Student: Which surface of this bacterial chorismate mutase does the nanobody cover?

Target: MIAAIRGAITIEANNEEDIKLATIELVDTIYKENNLVSEEIISLIFSVTKDITAANPAKFFRENFATDIPLFCVQEAEMEKAIPLCIRVIIHCEKTKKQTKHIYLRRAMELRPDLK

Starting nanobody: QVQLQESGGGLVQAGGSLTLSCAVSGLISSINVMGWFRQAPGKEREFVAAIFSISGATYYTDSVKGRFTISRDNAKNTVFLQMNSLKPEDTAVYYCAAKVRNSYPTVKEPSAYDYWGQGTQVTVSS

A model of the two together, with the target as the first chain:
Amino acid sequence: MIAAIRGAITIEANNEEDIKLATIELVDTIYKENNLVSEEIISLIFSVTKDITAANPAKFFRENFATDIPLFCVQEAEMEKAIPLCIRVIIHCEKTKKQTKHIYLRRAMELRPDLK
Amino acid sequence: QVQLQESGGGLVQAGGSLTLSCAVSGLISSINVMGWFRQAPGKEREFVAAIFSISGATYYTDSVKGRFTISRDNAKNTVFLQMNSLKPEDTAVYYCAAKVRNSYPTVKEPSAYDYWGQGTQVTVSS
């Protein structure tokens, strides 16, 4: 069965260490809450808001999770009411059961108050 | 519930080493991050190190990078802090902490953590 899992997290400043820590926290939480293993992942796409330029989240995913998964990082479309300094991800995966938990952390929790 | 118990503290000369242990029990599967914090007399509790449950990724405050190593033994449900090249400035009560819920604070903030051990004293003499 094919499933898609979404997530988002924010950082406080545009620097490499904040991006690294946030990326790891977001992906680690997605894996844990969905009982996900890297072998189940078909692909993932990161997006970053325009104000995130110091590092690519994809680098930290490769360093800490898996190196052979197709992944991509794009710039989030610019919107007037968008949350600043935001990293998003969508993960396409193959699961035995269709139960997904979308993960919104830090200030990104404001995007999905219904998911609390 | 999660219960945490630190051990391994004590008195050591500057330049020496200690290994702290944190025995973890209870609802261990709920733990997202394990952290070590320390509190010196008259100071606020400060972040030392964290380890993430899935990736095993580690993160350290700048003053301990290269000297301290956080690790875990999942078979024994124990988290360790290996402290090398100890300095008098490392003197503090060391706390083990577990983060279970998603939260606004980053893992470097004490308020991000839901469960705490009682602490173990580390004293580094000149």

Tutor: Mainly a helix running from E17 to E33, plus nearby F65 and the stretch from L105 to M109. Numbering is sequential along each chain, not an antibody scheme. All structures and outcomes here are computed, not measured, and may be mistaken.

Student: What happens with I to V at position 31 in CDR1 and I to Y at 54 in CDR2?

Tutor: The predicted effect is negative. V31 keeps the backbone hydrogen bond to target K32. Y54 reaches target L36 but loses the packing and backbone bond with D28, possibly a poor trade.

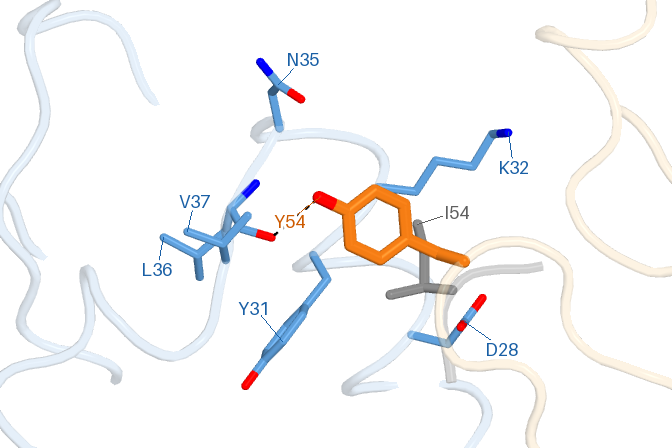
I to Y at 54 near target D28, Y31 and L36, with the old side chain gray, the new orange and target residues blue. Here and below, any dashes link polar atoms that lie close in one sampled model; the text follows the consensus of the predictions, so the two can differ.

Student: And S to N at 55 with Y to H at 59, both in CDR2?

Tutor: A large predicted loss, with no reliable pose. S55 hydrogen-bonds to target D28 and Y59 to E17; either mutation could disturb that arrangement.

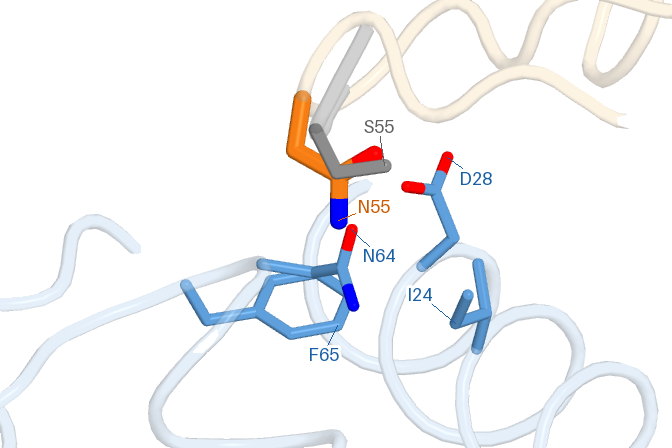
S to N at 55, overlaid on the parent's pose near target D28 and F65.

Student: What about S to E at 53 and S to Y at 55?

Tutor: This is predicted to bind much more weakly, and its placement is uncertain. Both serines bond to target D28, which might repel a nearby glutamate.

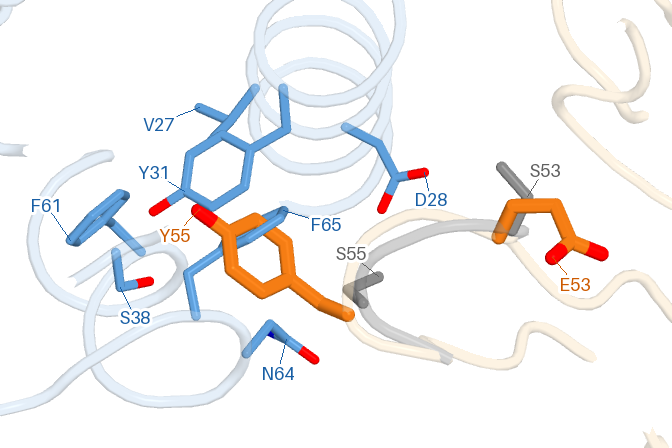
S to E at 53 and S to Y at 55, overlaid on the parent's pose near target D28 and F65.

Student: And E to D at 109 in CDR3?

Tutor: The predicted effect is neutral. Neither side chain makes lasting target contact, though binder N32 slips off target K32. The parent sequence stays.

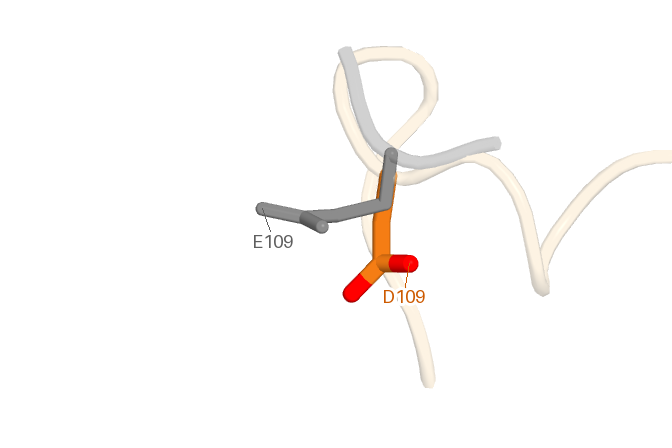
E to D at 109, with no target residue near enough to draw.

Student: How about S to Y at 55 with Y to N at 104 in CDR3?

Tutor: It underperforms in silico. Y55 reaches target Y31 and S38 but abandons D28, while N104 bonds to target R106's backbone and loses R107. The new bonds apparently fail to compensate.

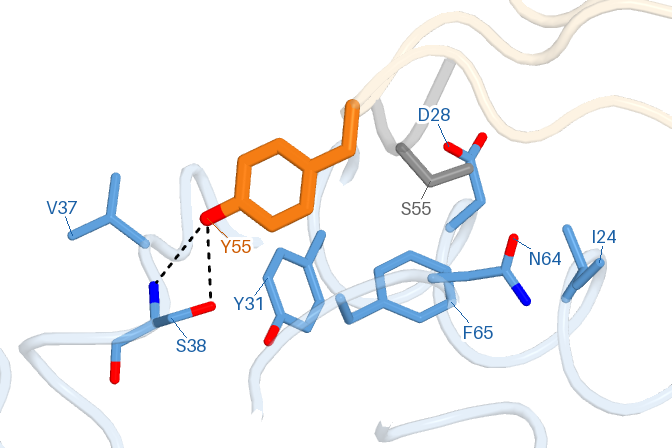
S to Y at 55 near target D28, Y31, S38 and F65.

Student: What of P to S at 105, T to S at 106 and E to D at 109?

Tutor: A large predicted gain, making this the parent sequence. The contacts don't explain it: T106 rested against target R106, whereas both serines merely graze the target and D109 stays clear. Replacing rigid proline might relax CDR3, but neither serine is tested alone.

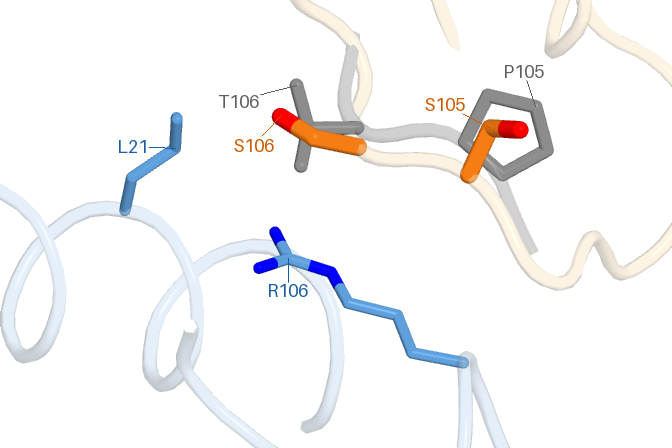
P to S at 105 and T to S at 106 near target L21 and R106.

Student: And I to D at 31, F to K at 52 and Y to L at 59?

Tutor: The predicted effect is strongly negative, with no dependable pose. In CDR2, F52 lies across target L21, I24, E25 and D28. Lysine may replace that broad ring poorly, though the other mutations could contribute.

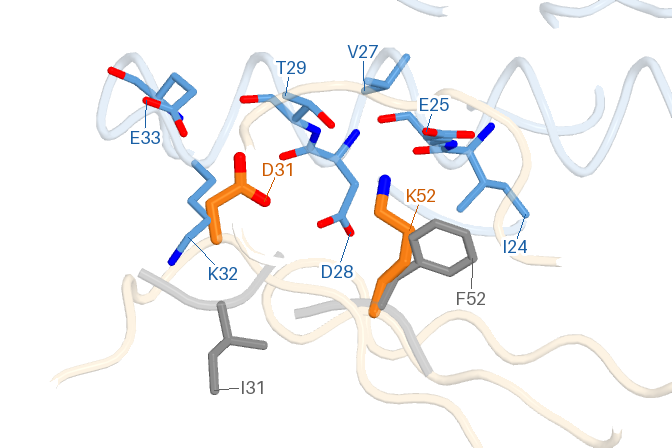
I to D at 31 and F to K at 52, overlaid on the parent's pose near target I24, D28 and K32.

Student: What about S to G at 29 in CDR1, S to H at 55 and Y to K at 104?

Tutor: It underperforms badly in silico. G29 retains the backbone bond to target K32, but H55 loses its hold on D28, despite a new bond there from binder S53. K104 only brushes target M109, where tyrosine packed, and may dislike the neighbouring arginines.

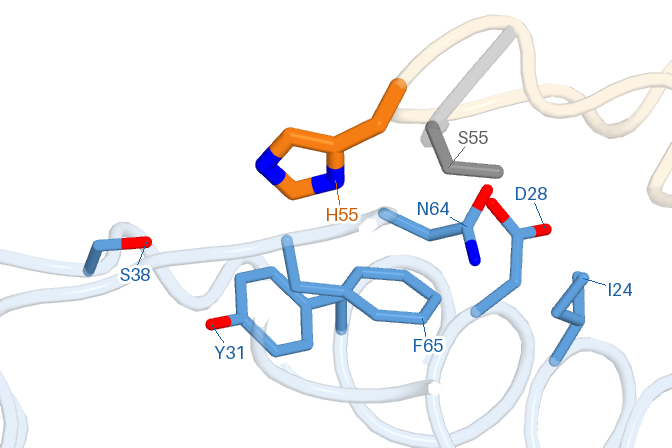
S to H at 55 near target D28, Y31 and F65.

Student: And F to L at 52, S to G at 55 and S to E at 106?

Tutor: This is predicted to bind far more weakly, without a trustworthy pose. It removes both the ring covering the target helix and the hydroxyl bonding to D28, so the cause is ambiguous.

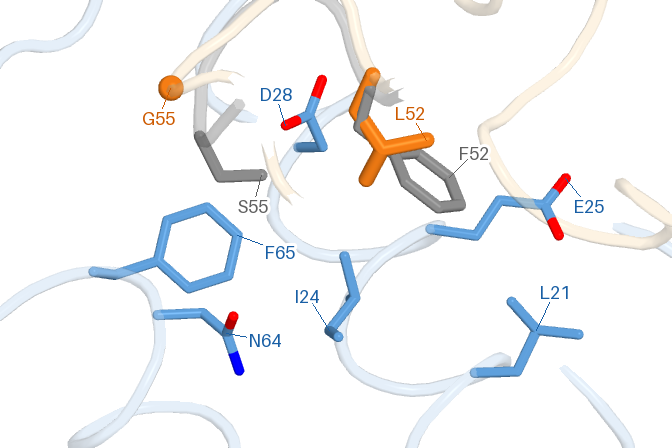
F to L at 52 and S to G at 55, overlaid on the parent's pose near target I24, D28 and F65.

Student: How do S to D at 29, F to Y at 52 and V to N at 107 fare?

Tutor: They bring a large predicted loss. D29 keeps the backbone bond to target K32, but Y52 and N107 both lose target L21. That leucine probably prefers nonpolar partners.

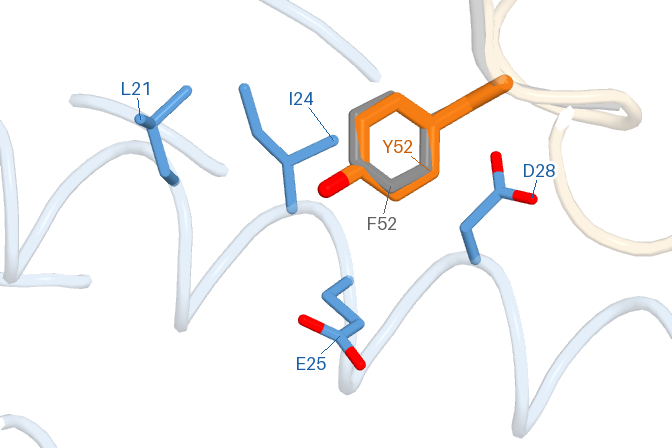
F to Y at 52 near target L21, I24, E25 and D28.

Student: What about Y to N at 59 and K to R at 108?

Tutor: The pair outperforms in silico and is carried forward. In the parent sequence, both positions contact only target L21. Now N59 also hydrogen-bonds to target E17 and R108 forms a salt bridge with it. Either could help.

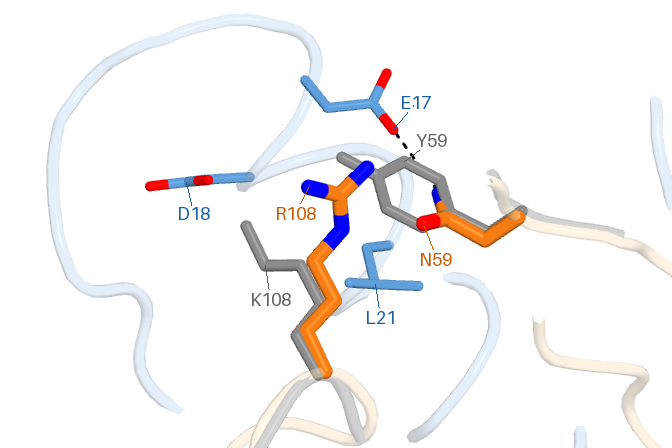
Y to N at 59 and K to R at 108 near target E17, D18 and L21.

Student: And N to W at 32 in CDR1?

Tutor: It is predicted to bind more tightly and becomes the parent sequence. Asparagine leaned on target K32; tryptophan spans T29, E33 and L105 and hydrogen-bonds to E33. Its large ring, with an NH donor, seems suited to this mixed surface. Binder N102 also gains bonds to the backbone of target Y104 and R106.

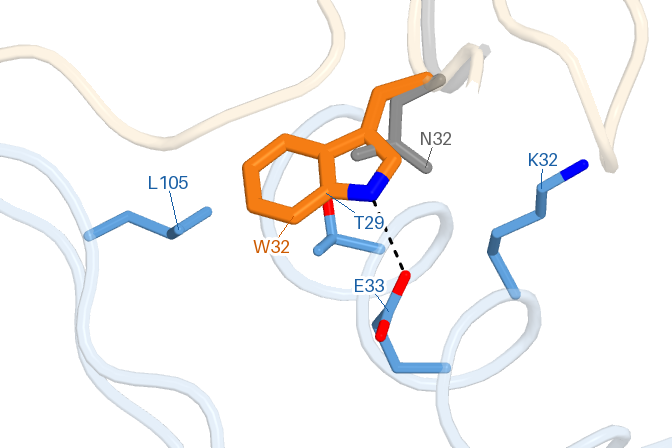
N to W at 32 near target T29, K32, E33 and L105.

Student: What happens with W to N at 32, N to S at 102 and Y to G at 104?

Tutor: The predicted effect is strongly negative. N32 hardly reaches the helix, S102 loses those backbone bonds, and G104 bonds to target R106's backbone but gives up the ring's packing on R106, R107 and M109. The smaller residues probably leave too much uncovered.

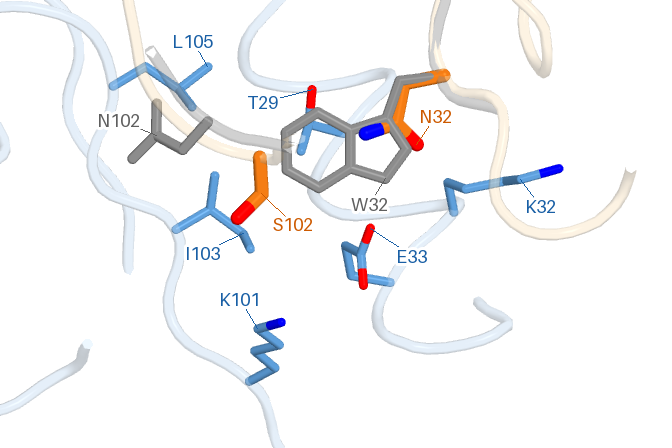
W to N at 32 and N to S at 102 near target E33 and L105, with the old binder overlaid on the new pose.

Student: And K to E at 99 in CDR3?

Tutor: This single mutation gives a large predicted loss and no reliable pose. K99 formed a salt bridge with target E25 at the start and only skims it now, but glutamate would plausibly be repelled there.

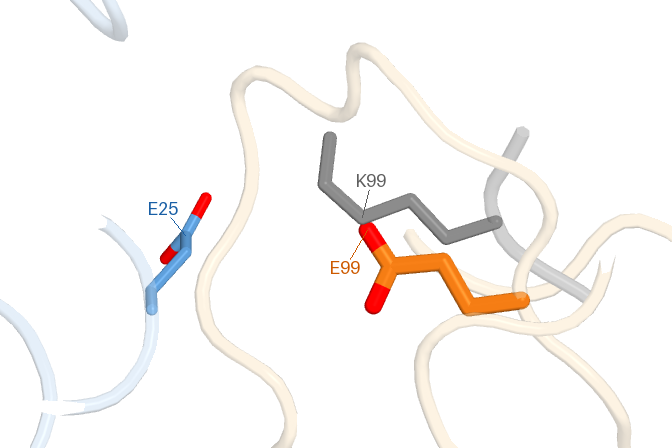
K to E at 99 near target E25.

Student: What about S to Y at 29, S to A at 55 and A to L at 57?

Tutor: It is predicted to bind much more weakly. Y29 keeps its backbone bond and L57 adds contact with target K20. A55 retains the backbone bond to D28 but lacks serine's hydroxyl, a plausible though unisolated cause.

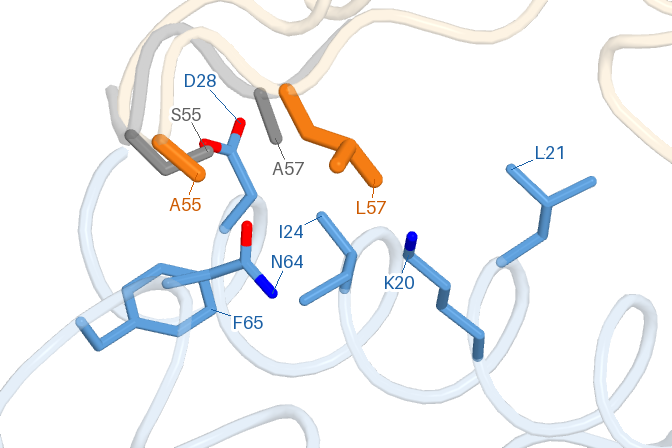
S to A at 55 and A to L at 57 near target K20, I24, D28 and F65.

Student: And S to Q at 103 with Y to W at 104?

Tutor: It underperforms severely in silico, with its placement unresolved. S103 pairs backbone to backbone with target R106, beside binder Y104's packing. Larger side chains may not fit.

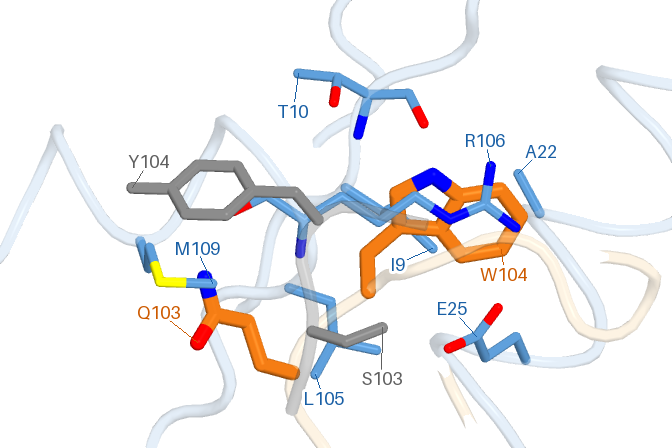
S to Q at 103 and Y to W at 104, overlaid on the parent's pose near target L105, R106 and M109.

Student: Which design comes out best?

Tutor: The one carrying W32, N59, S105, S106, R108 and D109, a large predicted gain over the start, with a confidently modelled interface.

Final nanobody: QVQLQESGGGLVQAGGSLTLSCAVSGLISSIWVMGWFRQAPGKEREFVAAIFSISGATNYTDSVKGRFTISRDNAKNTVFLQMNSLKPEDTAVYYCAAKVRNSYSSVRDPSAYDYWGQGTQVTVSS

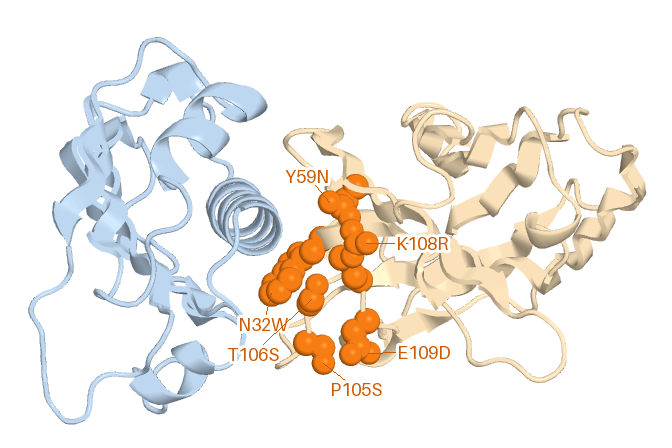
The final complex, target pale blue and binder pale orange, with mutated side chains as orange spheres.

Student: So what does this target want?

Tutor: The predictions favor binder S53, I54 and S55 around target D28, with a small hydroxyl side chain at 55, and nonpolar F52 and V107 against target L21. They favor tryptophan at 32 and binder N102, S103 and Y104 along the target stretch around R106. Serines at 105 and 106 are favored as a pair, as are N59 and R108 near target E17, although the final model lacks R108's salt bridge.

Avoid a negative charge at 99, near target E25. Be wary of replacing F52, S55 or binder Y104: every such trial gives a predicted loss, though always alongside other mutations.